The target is an HTH TetR-type domain-containing protein from Pseudomonadaceae: MPRSPSAAQILDAALSLADQCGWERLQLFAVATELGVGLDAIARHYSSKDDLVEAWYDRADQALLRRAGDEALIELNAAQRLEELLFAWLGALAPHRSVSGQMLLYKLEPGHVHLQVLGLLRISRTVQWWREAARRDTHHLARIVEESLLTTIYLRTFVHWLRHPEEDEIETRVLLRRQLDCGALRRLLSR

The starting design is a 65-residue minibinder: HHHFSFDQTKHFVSLLAEAEEVGREYRRARGESSPEAARRSFTEAFLDIFDNPRLFARFMRKLLA

Backbone model:
Amino acid sequence: MPRSPSAAQILDAALSLADQCGWERLQLFAVATELGVGLDAIARHYSSKDDLVEAWYDRADQALLRRAGDEALIELNAAQRLEELLFAWLGALAPHRSVSGQMLLYKLEPGHVHLQVLGLLRISRTVQWWREAARRDTHHLARIVEESLLTTIYLRTFVHWLRHPEEDEIETRVLLRRQLDCGALRRLLSR
Amino acid sequence: HHHFSFDQTKHFVSLLAEAEEVGREYRRARGESSPEAARRSFTEAFLDIFDNPRLFARFMRKLLA
């Protein structure tokens, strides 16, 4: 008896509805109605809209980690590995690109201090997975500098991708490649 | 070993501070002072820092200083 939707079905319904009405206006009641269930069925999997945001970005992180297992990356240099991994991450978000941006903006609004903190922690987690998957795991003080630069590059690439949905993927790849070839970071990645 | 480092905290604080500063510049240029304008200008500034070459360079200079 398929009366109880899975966590994945709930997330997919929420994303589809948010494509229509926007993330801020999305109500969990509307998700329950769309699925033909009560709010208690939603509550089994998600306590809030922010839990849905986390689940969506976890899906992207998992796509990055699965890409990391691709043997083809072994022959790439560090910058090339970072590029392929970040684009696996973006590719996982692509079906709901606009909603992904709306989720970010909602977390960053002034007055949402706890969401801002959670958003920054989310960013940090993705960057750590990105570094780990690209096999960047050797430097004490150099690690701190590398993390800061990669966090900035991650955000710039992501924001550019969000704001330019009509561009070919290659334009965003060119932007990323230029940033990874930046002087200080190029030196760190050559080690 | 995935945890939030102290340096990442300083990086994010710098980013939020820069977005606030740029947002204030937007409000000043527009003659706006409402709480809603403050909210909109902060969000706009955050995105512009990463999508406007001059603002990005400005942030990077502060971050790497």
């Amino acid at each position: 008896m398929p009366r109880s939707p899975s966590a994945a079905q709930i997330l997919d319904a929420a994303l589809s509805l948010a494509d229509q009405c926007g993330w801020e206006r999305l109500q969990l009641f509307a998700v329950a109605t769309e699925l033909g269930v009560g709010l208690d069925a939603i509550a089994r999997h998600y306590s809030s809209k922010d839990d849905l945001v986390e689940a969506w970005y976890d899906r992207a992180d998992q796509a990055l980690l699965r890409r990391a297992g691709d043997e083809a990356l072994i022959e790439l240099n560090a910058a090339q590995r970072l590029e392929e991994l970040l684009f696996a991450w973006l590719g996982a978000l692509a079906p709901h690109r606009s909603v992904s941006g709306q989720m970010l903006l909602y977390k960053l609004e002034p007055g949402h201090v706890h969401l801002q903190v959670l958003g920054l922690l989310r960013i940090s987690r993705t960057v750590q997975w990105w570094r780990e998957a690209a096999r960047r795991d050797t430097h004490h003080l150099a690690r701190i500098v590398e993390e800061s630069l990669l966090t900035t590059i991650y955000l710039r690439t992501f924001v550019h991708w969000l704001r330019h949905p009509e561009e070919d993927e290659i334009e965003t790849r060119v932007l990323l490649r230029r940033q990874l070839d930046c002087g200080a970071l190029r030196r760190l990645l050559s080690r | 070993h995935h945890h939030f480092s102290f340096d990442q905290t300083k990086h994010f604080v710098s980013l939020l501070a820069e977005a606030e500063e740029v947002g204030r510049e937007y409000r000043r240029a527009r003659g706006e002072s409402s709480p809603e304008a403050a909210r909109r200008s902060f969000t706009e500034a955050f995105l512009d820092i990463f999508d406007n070459p001059r603002l990005f360079a400005r942030f990077m200079r502060k971050l790497l200083a």

The site is mostly helical. The binder's first helix lies against target Leu120, Ile123, Ser124, Thr151 and Thr152. Its second covers a hydrophobic stretch of the target, including Leu105, Leu108, Leu155 and Val159, with salt bridges to Glu109 and Arg163. Its third touches target Thr152 and Arg156. All structures and binding outcomes here are computed rather than measured. Each candidate carries replacements in the binder and is compared with its parent, the best design so far.

Incorporating Gln8Arg and Phe46Tyr is predicted to reduce affinity. In the parent, Gln8 hydrogen-bonds to target Ser124, and Phe46 rests on target Leu108. An added charge or hydroxyl may fit poorly there, but the candidate has no reliable modelled pose to show which matters.

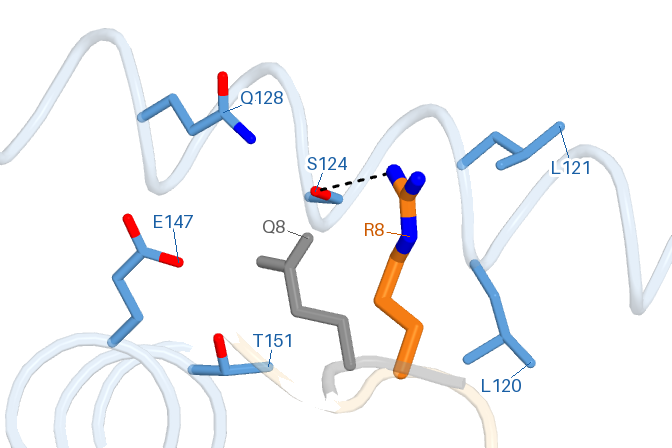
Gln8Arg near target Ser124, Gln128 and Thr151, with the old side chain gray, the new one orange and target residues blue. Here and below, any dashes link polar atoms that lie close in one sampled model; the description keeps to bonds found in a majority of the models.

With Phe12Ile and Phe46Gln, the binder is expected to hold the target far more loosely. The parent's Phe12 nestles among target Leu120, Ile123, Ser124 and Thr151. The candidate cannot be placed with confidence, though losing two aromatic rings plausibly strips away too much hydrophobic surface.

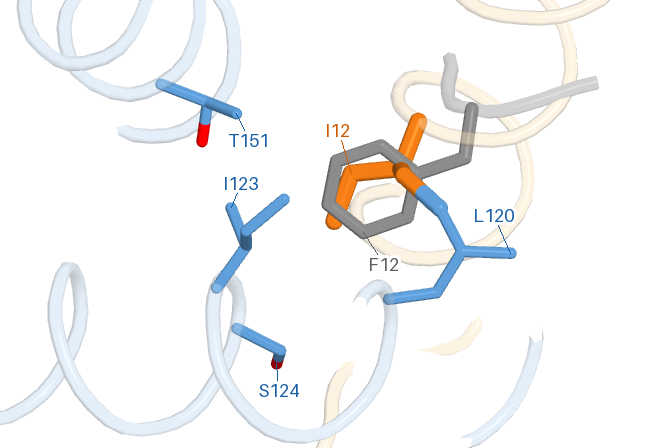
Phe12Ile with target Leu120, Ile123, Ser124 and Thr151.

Modelling Asp7Tyr with Asp48Ile gives severely impaired binding. The parent's Asp7 touches target Ile144, while its Asp48 forms a salt bridge with target Arg163. Isoleucine cannot keep that charge pair, but without a dependable pose the cause of the loss remains open.

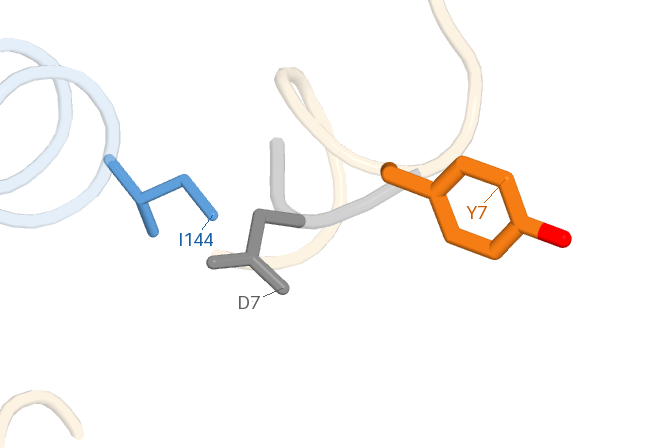
Asp7Tyr beside target Ile144.

If we introduce Asp7Leu and Phe50Asp, we see much looser predicted binding. Phe50, on the binder's second helix, lies against target Leu155, Arg156 and Val159. No convincing complex emerges. Burying a carboxylate against leucine and valine is a likely cost, although the two replacements are not separated here.

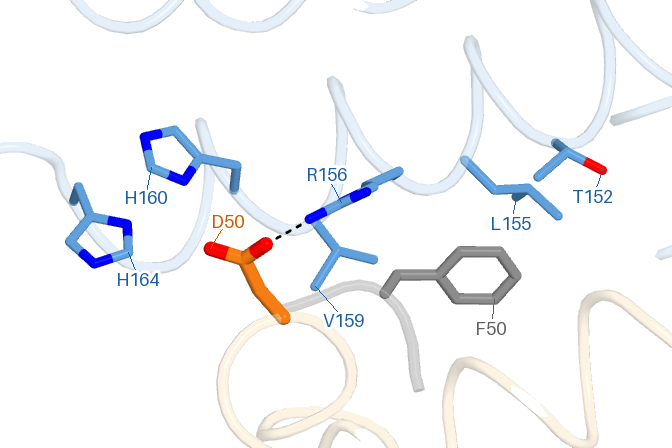
Phe50Asp with target Leu155, Arg156 and Val159.

Incorporating His2Tyr and Asp48Gln leaves computed affinity about the same. In the binder's opening loop, residue 2 moves from target Gln128, Trp129 and Glu132 to Arg125, and binder Phe4 gains contact with target Leu120. Gln48 only grazes target Arg163, suggesting that this salt bridge is dispensable here. The starting design remains the parent.

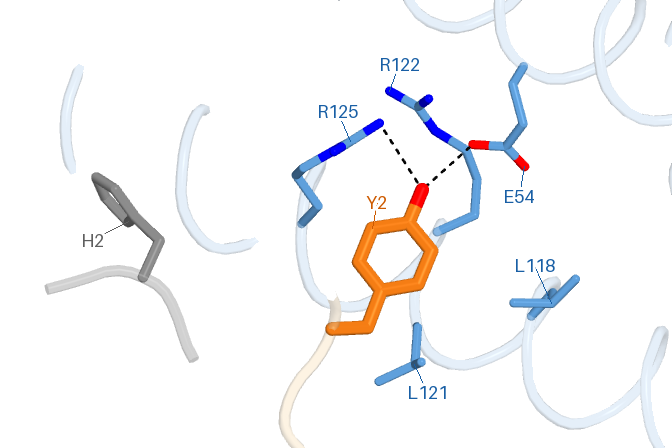
His2Tyr near target Leu121, Arg122 and Arg125, with the old binder laid onto the new pose.

With Thr43His alone, the binder is predicted to grip the target far more tightly. Threonine at this second-helix position touches only target Leu105. Histidine keeps that contact and reaches target Glu109, packing against it and forming a hydrogen bond. Its longer, polar ring seems suited to a spot where hydrophobic and charged surfaces meet. The first helix also adjusts: binder Phe12 trades target Ile123 and Thr151 for Leu108 and Gln116, binder Leu16 gains target Leu108, and binder His11 leaves target Ser148. This candidate becomes the parent.

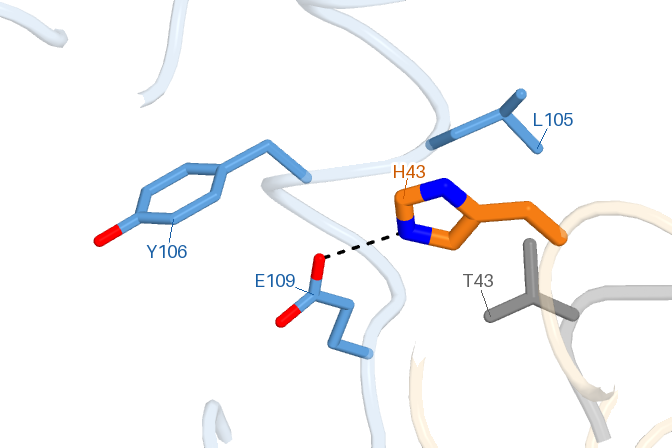
Thr43His with target Leu105, Tyr106 and Glu109.

For Phe12His with Leu16His, the model reports greatly impaired binding. Both original side chains lean on target Leu108 and Gln116, and Phe12 also meets target Leu120. The new pose is uncertain, but two polar rings are probably a poor cover for those leucines.

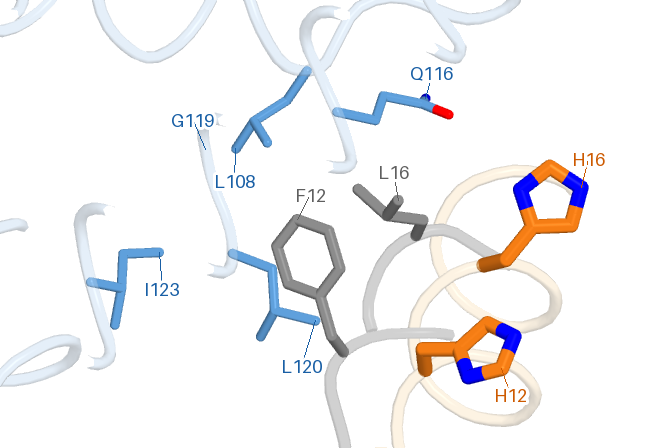
Phe12His and Leu16His near target Leu108, Gln116 and Leu120, with the candidate laid onto the parent's pose.

If we introduce Phe4Tyr, predicted binding holds roughly steady. This loop phenylalanine has no persistent contact in the parent, and tyrosine merely brushes target Ser124 and Gln128. The hydroxyl appears to add little, and the replacement is not kept.

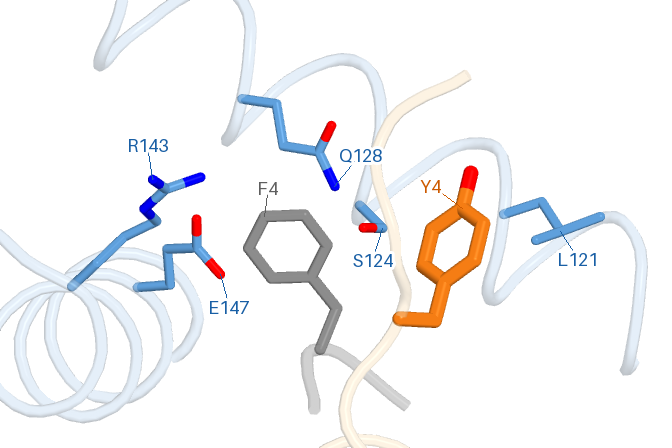
Phe4Tyr near target Leu121, Ser124 and Gln128.

Incorporating Phe12Asn and Phe56Trp is expected to reduce affinity sharply. Asn12 keeps target Leu120 and hydrogen-bonds to target Ser124, but gives up Leu108 and Gln116. Trp56 touches target Thr152 and Arg156, as phenylalanine does. Although hydrogen bonds also shift elsewhere, lost packing at position 12 is the likeliest explanation, in keeping with the other candidates that replace Phe12.

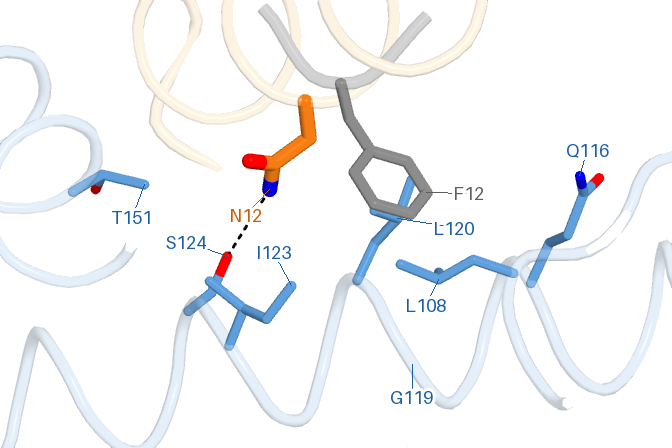
Phe12Asn with target Leu108, Gln116, Leu120 and Ser124.

With Phe56Ala, the modelled binder holds the target more loosely. The ring on the third helix reaches target Thr152 and Arg156, whereas alanine makes no lasting contact. Since this is the only replacement, it shows that the side chain contributes, presumably by covering surface that a methyl group cannot reach.

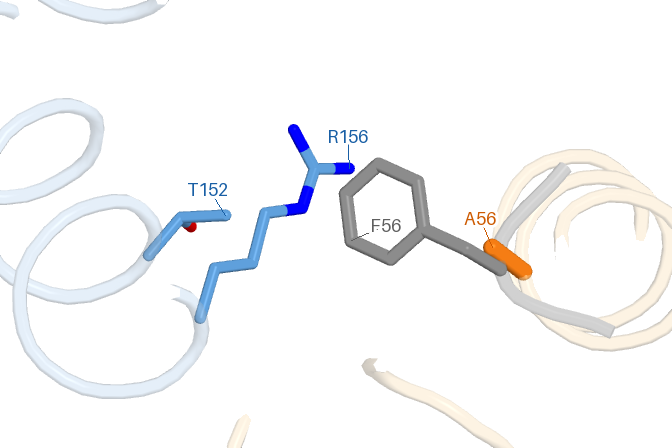
Phe56Ala beside target Thr152 and Arg156.

Modelling Glu20Arg with His43Tyr gives strongly impaired binding. Glu20 lies against target Pro110, while Arg20 finds no stable partner. Tyr43 retains histidine's contacts with target Leu105 and Glu109, including the hydrogen bond. Elsewhere, binder Glu44 loses a backbone hydrogen bond with target Arg163. These modest differences do not fully explain so large a drop.

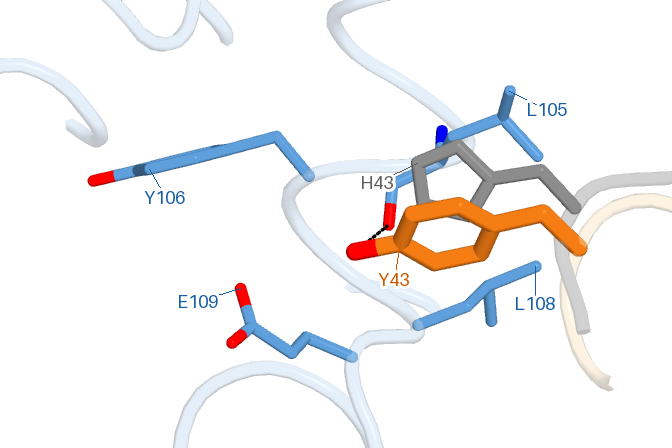
His43Tyr with target Leu105, Leu108 and Glu109.

If we introduce Gln8Tyr and Leu16Gln, the prediction is much looser binding. Tyr8 swaps a hydrogen bond with target Ser124 for one with Thr151. Gln16 loses target Leu108 and scarcely reaches target Gln116. Binder Glu20 and Phe42 also come away from target Pro110, suggesting that this edge of the interface loosens.

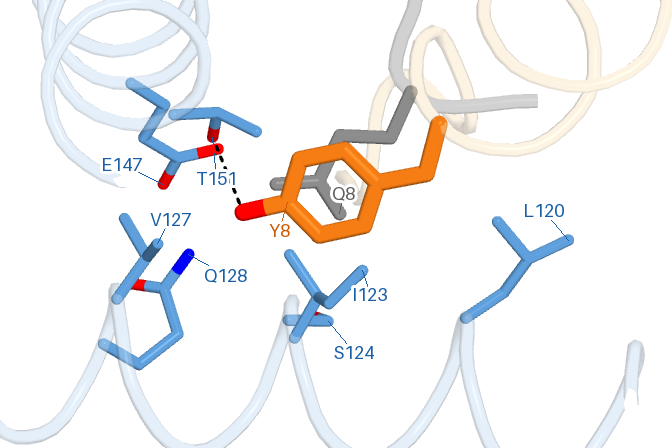
Gln8Tyr with target Ser124, Val127 and Thr151.

Incorporating Arg39Trp and Leu47Ile greatly reduces computed affinity. The parent's Arg39 forms a salt bridge with target Glu24, and its Leu47 fits among target Leu105, Val159 and Arg163. Tryptophan removes the charge, and isoleucine branches closer to the backbone. Either could matter, and the pose is too uncertain to distinguish them.

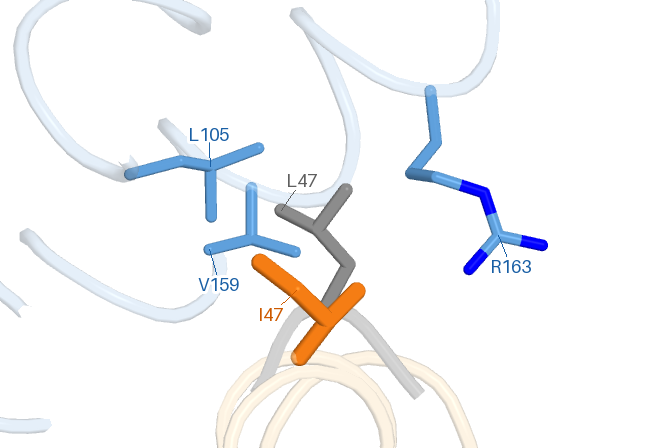
Leu47Ile among target Leu105, Val159 and Arg163.

With Phe4Pro and His11Tyr, the binder is expected to bind more tightly. Pro4 settles against target Leu121, where phenylalanine has no consistent contact, and may stiffen the loop. Tyr11 preserves histidine's packing and hydrogen bond with target Thr152, while its larger ring extends to Thr151. Binder Phe12 shifts from target Leu108 and Gln116 toward Ile123. Either replacement could supply the gain, and both pass into the new parent.

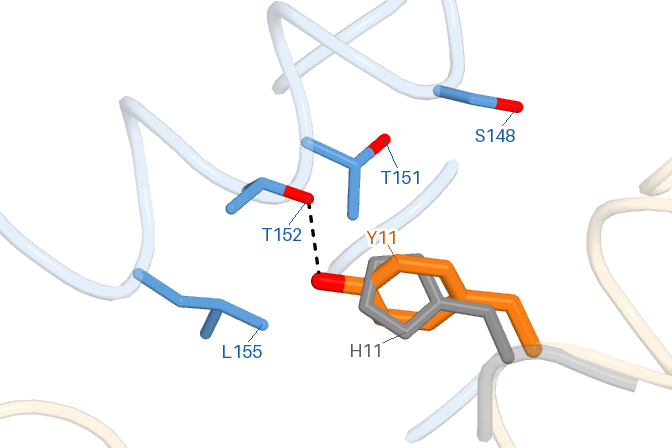
His11Tyr with target Ser148, Thr151 and Thr152.

For Asp7Leu with Phe50Leu, the model reports improved binding. Leu7 keeps target Ile144, now meeting it with a nonpolar side chain, and adds target Ser148. Leu50 retains target Leu155, Arg156 and Val159 and gains a backbone hydrogen bond with Arg156. Binder Phe12 regains target Leu108, though binder Tyr11 loses its hydrogen bond and binder Asp51 its salt bridge with target Arg163. Asp7Leu also appears in the much weaker Phe50Asp candidate, which suggests that position 50 needs a hydrophobic residue, although the parents differ. Both replacements are kept.

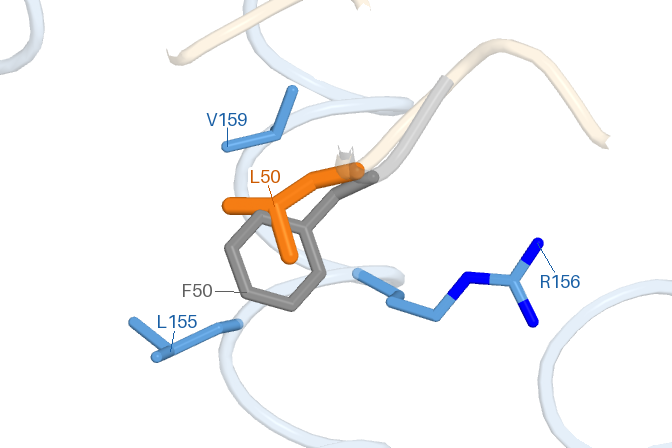
Phe50Leu with target Leu155, Arg156 and Val159.

This last candidate is the best overall, combining Phe4Pro, Asp7Leu, His11Tyr, Thr43His and Phe50Leu. Its interface is modelled with confidence, and its predicted binding is far better than that of the starting design.

Its sequence is: HHHPSFLQTKYFVSLLAEAEEVGREYRRARGESSPEAARRSFHEAFLDILDNPRLFARFMRKLLA

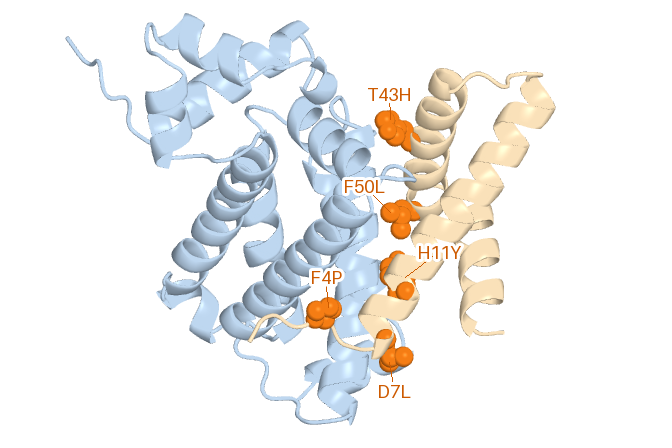
The final complex, with the target pale blue, the binder pale orange and side chains that differ from the start as orange spheres.

Against this target, the predictions favor a hydrophobic core built from the binder's first two helices. Binder Phe12 and Leu16 cover the patch around target Leu108 and Leu120, while binder Phe46, Leu47 and Leu50 span target Leu105, Leu108, Leu155 and Val159. On the third helix, position 56 benefits from a large side chain such as phenylalanine.

Around that core, the clearest preference is for histidine over threonine at binder position 43, within hydrogen-bonding reach of target Glu109. The best design also retains Gln8 facing target Ser124 and Thr151, and Arg39 facing target Glu24 and Glu109. Binder Pro4 with Tyr11, and Leu7 with Leu50, are supported only as pairs.

The predictions argue against trimming binder position 56 to alanine and, on evidence from paired replacements, against polar or charged residues at 12, 16, 46 and 50. They also caution against giving up hydrophobic packing for the sake of a new hydrogen bond.